Engineer: The target is a PKD domain-containing protein from Microbacterium: MDVSGSASTRGHDKSKNRPSRDGGGGRDSSATIGYAPPPPSPFENCLVDWDSYRGCWQNSVPGEDADPEDGAESPGLPPITITDLASFSPAKGTILGEPDNLGVAGLPTNFVTEAAQHVRSGELFGFPIEVRFTPVSYTFHYGDGASETTSSPGTSWESLAQAQFTPTDTSHTYSERGTYDANVTIAYTAEIDLGVGWFPIDGQLDIPGPTQQIRIFEAHTALVARTCIEQPSAPGC

The starting minibinder is: MLLERRIITDEEMIEEGIATNPDPSGIEYAEMKYDENGKPYILIAIRDPDMPGKWLLTKFELKGDNDN

Co-folded model of the target and the binder:
């Protein structure tokens, strides 16, 4: 019974490569009726934590379930950087100066913009991804050479229950009448999703918004109103 | 040009639409308005520290770059 368990039987198993290679299965077109399902994402089997995900991304090659210590020196997808995500067009902030993009020299003009977390879809290095942008700071450029960076996009005077022409966290006071081109730059952080969840990308993107013309008027100053103590003969005293 | 000056109360400030809830700290109120010709003007109210509950309201003409 020795021969039956022997290597001679196993040694013949190497008829391995008559790879019925050609014959059999060559009828892809008629079987599918002109439709093929989209290919699976190369990232479907990546781990969910960032270190494993980054390794999976950088070592993604077609048809390879490699432990690629040998092959990984050559090709692989480059690391994803924050600057790579600029092409996904994060939303630009539109600045508004209250009231109606008009102001008065010597009085606060309240600047506001709208900003929200949002998602953009696109491709990076030939692969579809989603990018989630989160606004984290706002740089107001007032057009008179002054600027200020805030953590707030501003709030209308009405929403603050605050009188017009009073200071806010995002207000600016122009010293001269004139016309000024103002804008706001929004700084974004970003996260990516390749189909397995959101992973943060280090850094920030500064996205300048379009200019808005602000017209600043000069109030023709009346004679200074005085208290009744300072001028007892004043009208209304 | 100084157009109009008068003393008004907190209630009159609200009725004029200058403030919905005037600040008792004496902070100035200013509101841009438009006349019947669409020309802007500003109402400025200064709380009188000597007359609680009173305001000095002054109307100012606004001059822009293109005004004569």

Analyst: Every structure here is predicted, and each statement about binding is inferred from those models rather than measured.

Engineer: How does the first step fare, with binder mutations M1→I, A30→L and L56→P?

Analyst: It ranks worse, so the start remains the incumbent. A30 lay against target F165 and L56 against target A225, while M1 had no steady contact. The variant cannot be placed reliably. Proline may disturb the fourth strand, but no mutation is isolated.

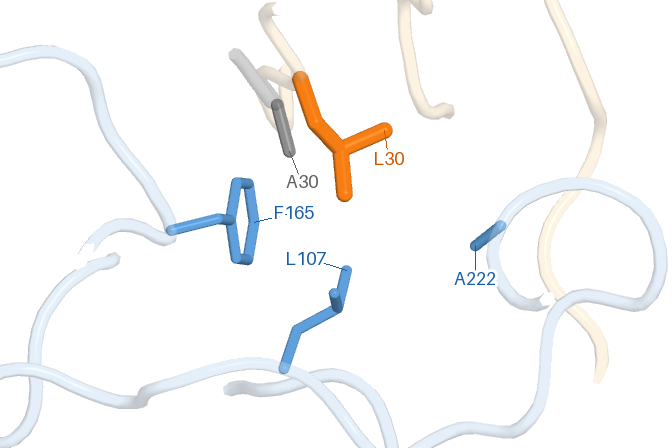
A30→L, with the old side chain gray, the new one orange, and target L107, F165 and A222 blue. Only one of the repeated predictions is pictured each time, with dashes for its possible hydrogen bonds; the text goes by what most predictions agree on, which may be fewer bonds.

Engineer: What about A30→S with E61→K?

Analyst: This also ranks worse. A30 touched target F165, and E61 made a backbone hydrogen bond with target H220. With the new pose uncertain, the contacts cannot explain the loss.

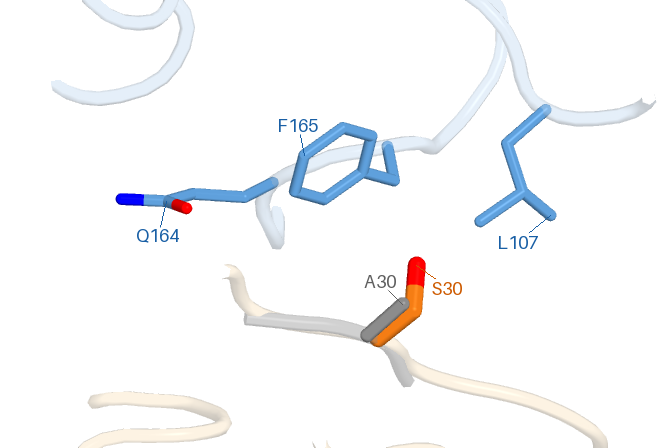
A30→S, overlaid on the earlier pose near target L107, Q164 and F165.

Engineer: And D65→E?

Analyst: It ranks better and becomes the incumbent. This loop residue still rests on target G178 but adds hydrogen bonds to target T179, including its backbone. Glutamate's extra methylene plausibly supplies the reach. Binder D67 also gains a backbone hydrogen bond to target R177.

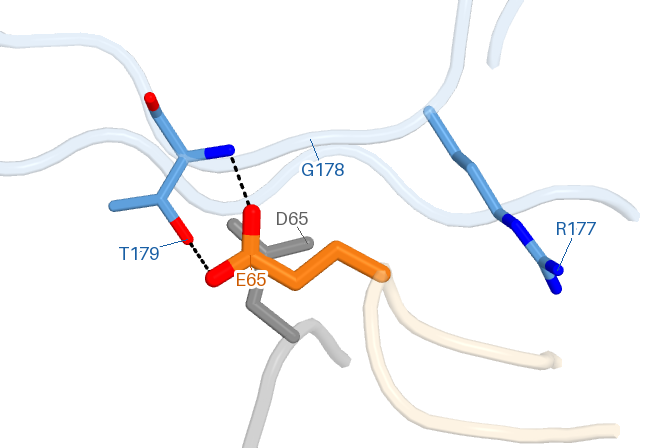
D65→E beside target R177, G178 and T179.

Engineer: What does E31→Y do in the second strand?

Analyst: It is expected to enhance affinity and is kept. Both residues lie against target Q164, so the partner is unchanged. The ring may offer that glutamine a broader surface.

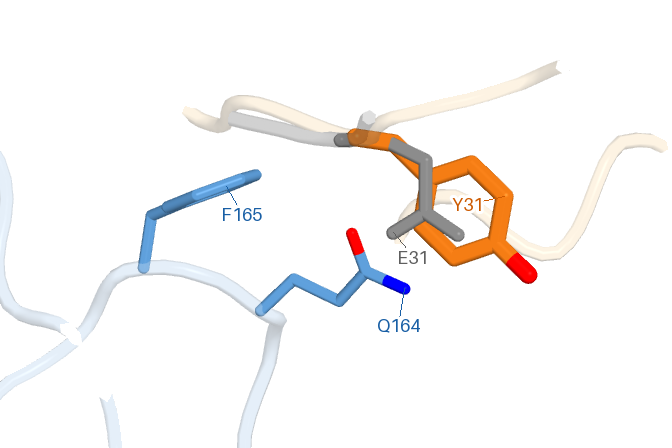
E31→Y with target Q164 and F165.

Engineer: Suppose R5→L, A30→L and E65→Y come together?

Analyst: The variant ranks far worse. Beforehand, R5 grazed target C237, A30 met target F165, and E65 sat on target G178. No dependable pose emerges afterward, so the cause stays open.

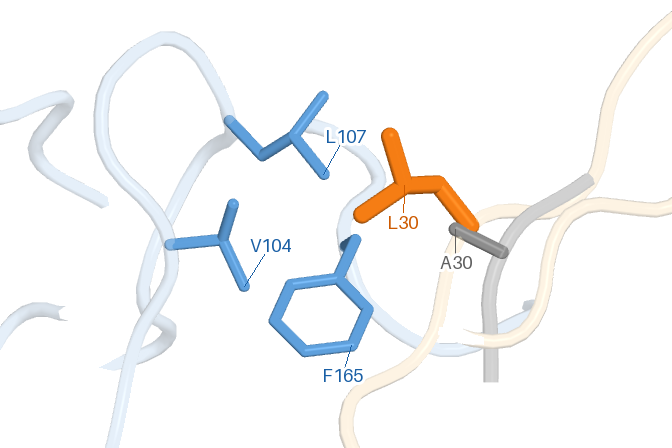
A30→L, overlaid on the earlier pose near target V104, L107 and F165.

Engineer: How about E65→D and D67→V?

Analyst: They are expected to reduce affinity. Where E65 rested on target G178, aspartate only brushes target R177, G178 and T179. Position 67 has no steady contact on either side of this comparison. That fits a benefit from glutamate's length, though valine may contribute.

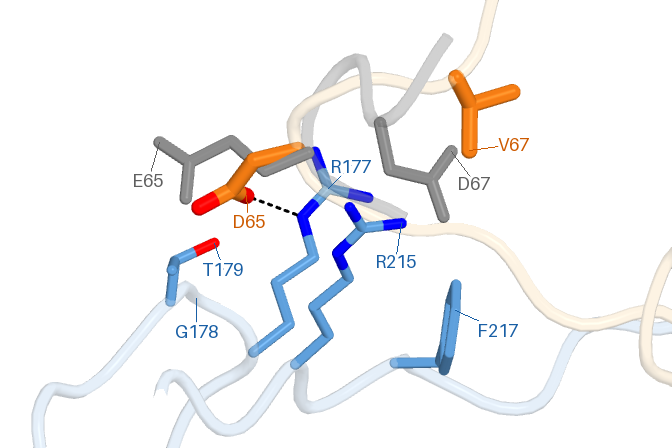
E65→D and D67→V near target R177, G178 and T179.

Engineer: What follows from E61→N and L62→Q?

Analyst: A far worse ranking, with no reliable pose. In this loop, E61 only skimmed target E218, A219 and H220, whereas L62 nestled against target F217 and A219. A polar amide probably suits that hydrophobic patch poorly, but the two effects are not separated.

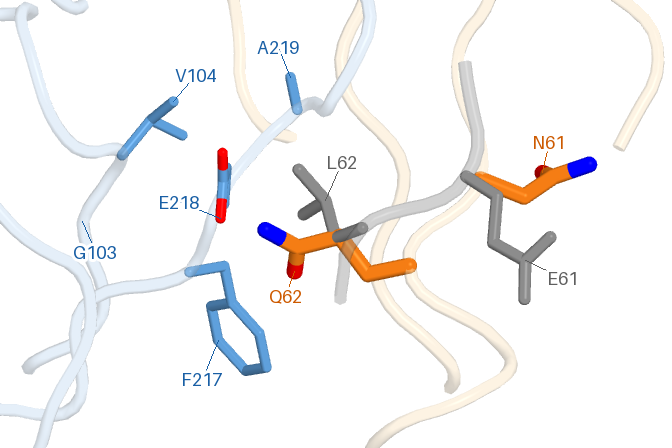
L62→Q and E61→N, overlaid on the earlier pose near target F217, E218 and A219.

Engineer: And M32→Y, I42→F and K63→N?

Analyst: This step ranks far worse too. M32 touched target P99, L102 and F165 and made a backbone hydrogen bond to target Q164. I42 also met F165, while K63 paired backbones with target E218 and leaned on target H220. Two added rings might crowd F165, though the variant's placement is too uncertain to tell.

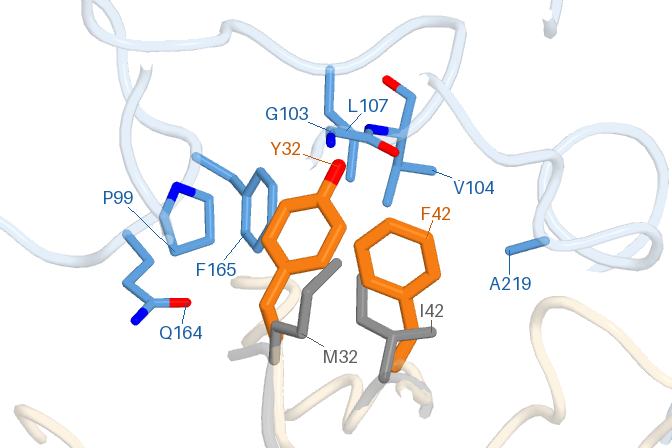
M32→Y and I42→F, overlaid on the earlier pose near target P99, V104 and F165.

Engineer: What happens with F60→I in the fourth strand?

Analyst: It ranks worse. The ring lay on target T221, whereas isoleucine meets target A219. The pose shifts, and binder I42 picks up target V104. A shorter, branched side chain may be unable to replace the ring's broad contact.

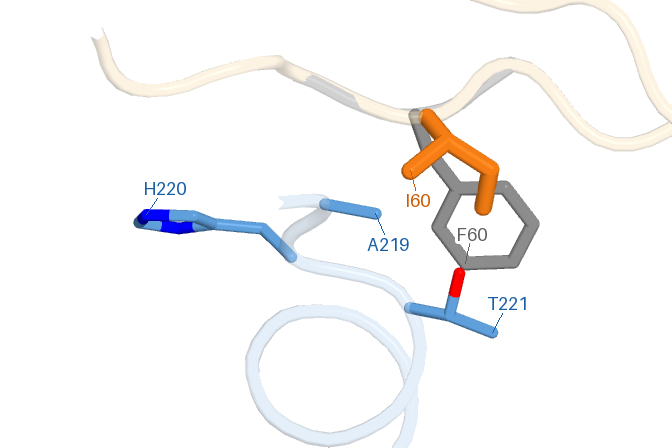
F60→I near target A219, H220 and T221, with the old binder overlaid on the new pose.

Engineer: How do I42→L and D48→L compare?

Analyst: They rank better, and both carry forward. In the third strand, L42 keeps target F165 and adds target V104, suggesting that leucine's shape fits this hydrophobic patch. Binder E65 also gains a hydrogen bond to the backbone of target T179. Loop position 48 has no steady contact before or after, but an indirect contribution remains possible.

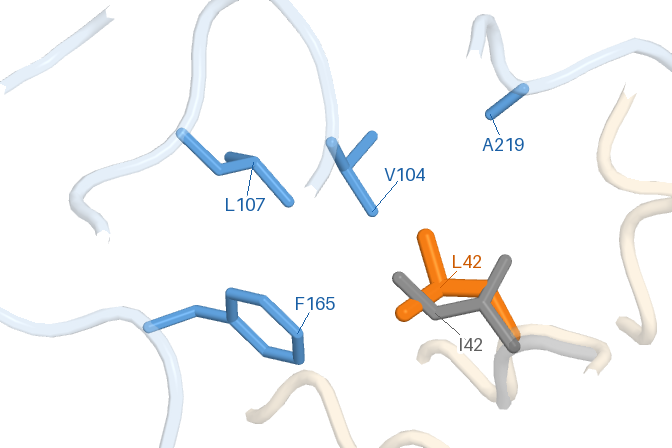
I42→L among target V104, L107, F165 and A219.

Engineer: What about Y31→N with E61→L?

Analyst: The pair is expected to reduce affinity sharply. Tyrosine's packing against target Q164 gives way to glancing contacts with target Q164 and F165. Binder M32 loses its hydrogen bond to Q164, P40 leaves target L102, and E65 loses its bond to the backbone of target T179. L61 keeps the backbone bond to target H220, so losing the ring seems the likelier cause, though unproven.

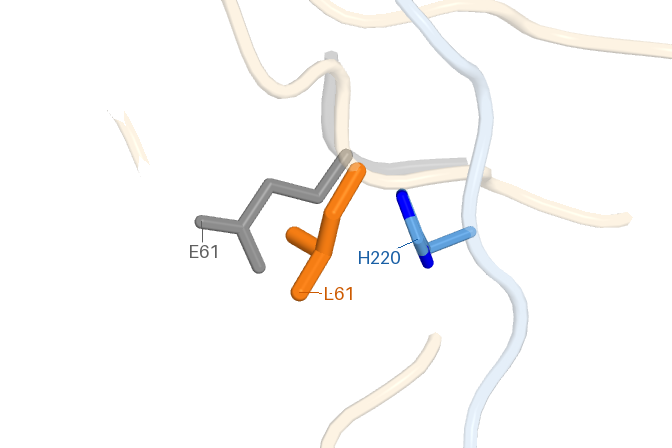
E61→L beside target H220.

Engineer: And T58→D?

Analyst: It ranks about the same, so the incumbent stays. Neither residue at this fourth-strand position steadily touches the target. Binder I46 gains target A225, while F60 loses target A219, and E61 and E65 lose hydrogen bonds to the target backbone. Contacts can evidently change without moving the ranking.

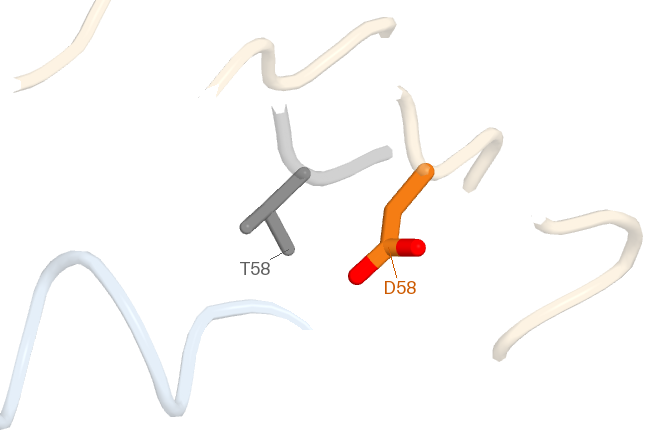
T58→D, with no target residue close enough to draw.

Engineer: What comes of Y34→I, F60→D and L62→V?

Analyst: Together they rank worse. Y34 hydrogen-bonded to target D100 and covered target L102, which isoleucine merely grazes. V62 keeps target F217 but loses target A219. Position 60 trades packing against target A219 and T221 for hydrogen bonds to target H220 and T221 and contact with H220. The pose shifts, bringing binder K63 near the likewise positive target R177. The new bonds apparently cannot offset these changes.

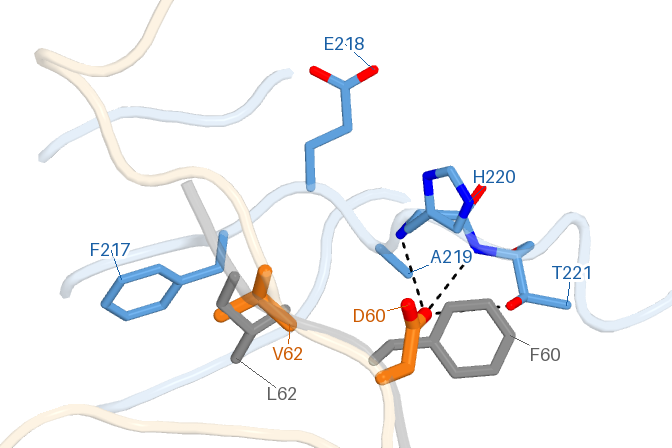
F60→D and L62→V near target F217, A219, H220 and T221, with the old binder overlaid on the new pose.

Engineer: How does N68→Q fare?

Analyst: Predicted affinity is essentially unchanged, and it is not kept. The terminal asparagine only brushed target R177, and glutamine finds no steady partner, so little seems to be at stake.

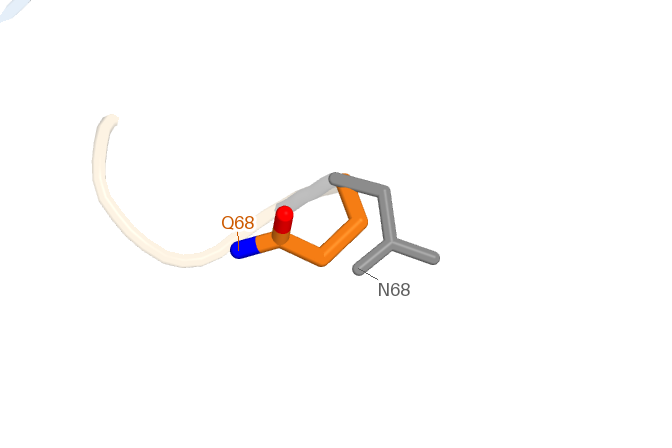
N68→Q, with the old binder overlaid on the new pose and no target residue close enough to draw.

Engineer: What does A30→L do alone?

Analyst: It ranks far worse. Leucine keeps target F165 and adds target L107, and binder E28 even gains a salt bridge with target R226. But binder Y29, L42 and F60 lose target A163, V104 and A219, respectively. The extra bulk probably displaces neighboring contacts, which may also have hurt the earlier variants containing this mutation.

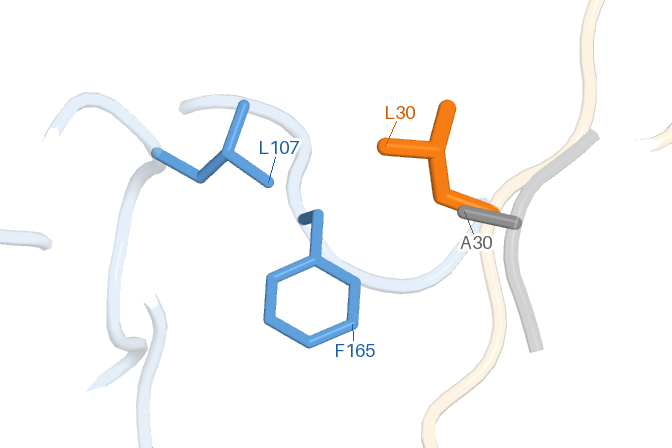
A30→L near target L107 and F165, with the old binder overlaid on the new pose.

Engineer: And G26→R, A30→S and F60→W?

Analyst: This step ranks better, and all three enter the incumbent. R26 grazes target A163 and T166, where glycine had no steady contact. S30 stays against target F165. W60 keeps target T221 and exchanges target A219 for A225 in a target helix, while binder L56 gains target I229. E61 and E65 lose hydrogen bonds to the target backbone. The larger ring may help by reaching the helix, but the credit cannot be divided. Serine at 30, earlier paired with E61→K, is at least tolerated here.

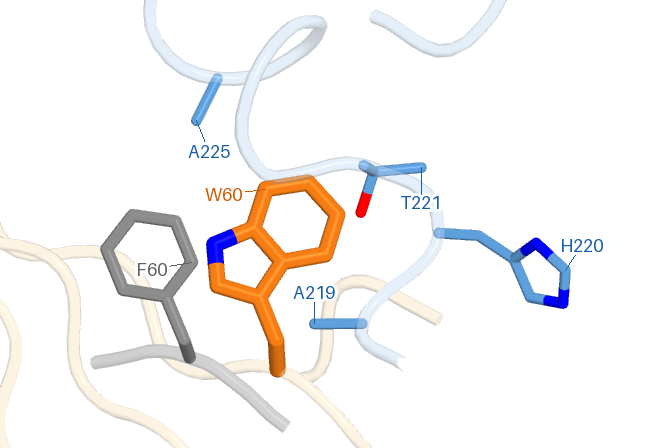
F60→W with target A219, H220, T221 and A225.

Engineer: What about S30→H, P40→L and G64→I?

Analyst: They are expected to reduce affinity greatly. Like leucine, H30 adds target L107 to F165, and binder L42 now loses F165. L40 retains proline's partners, target L102 and F217. I64 loses glycine's backbone hydrogen bond to target R177 and only skims target R215 and F217. Binder Y34 also loses target D100, and L62 loses target A219. Crowding at 30 is again plausible, though losing glycine's flexibility may matter too.

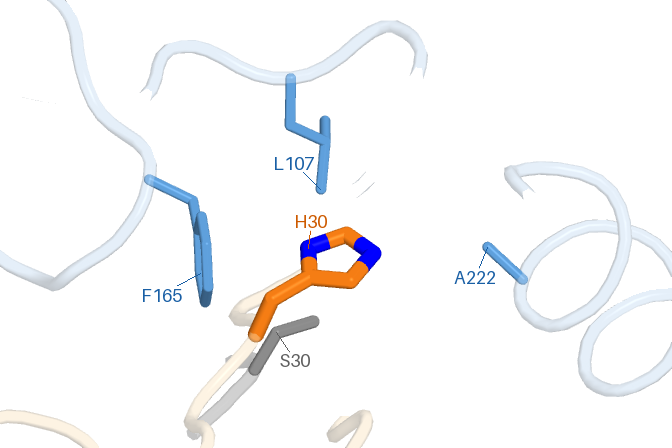
S30→H beside target L107, F165 and A222.

Engineer: Which design ranks best overall?

Analyst: The incumbent carrying G26→R, A30→S, E31→Y, I42→L, D48→L, F60→W and D65→E. It ranks far better than the start, with a confidently predicted interface: MLLERRIITDEEMIEEGIATNPDPSRIEYSYMKYDENGKPYLLIAIRLPDMPGKWLLTKWELKGENDN

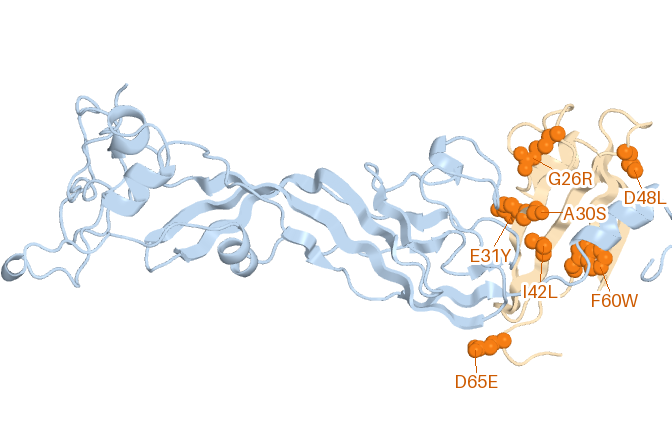
The whole final complex, with the target pale blue, the binder pale orange, and side chains that differ from the start as orange spheres.

Engineer: What does this target want from a binder?

Analyst: The predictions favor a close fit around target F165: a small alanine or serine at binder position 30, methionine at 32, and leucine at 42, which also reaches target V104. They favor tyrosine at 31 against target Q164, and the best design retains Y34 and P40 on target L102.

Farther along, they favor a large aromatic at 60 against target T221, leucine at 62 on target F217 and A219, and glutamate at 65 reaching target T179. Backbone hydrogen bonds tie binder K63 to target E218, and G64 and D67 to target R177.

They argue most clearly against bulk at 30, and also against removing the ring at 60 or shortening E65. Added rings at 32 and 42, asparagine at 31, and a polar or smaller residue at 62 look unfavorable too, though that evidence comes only from combined mutations.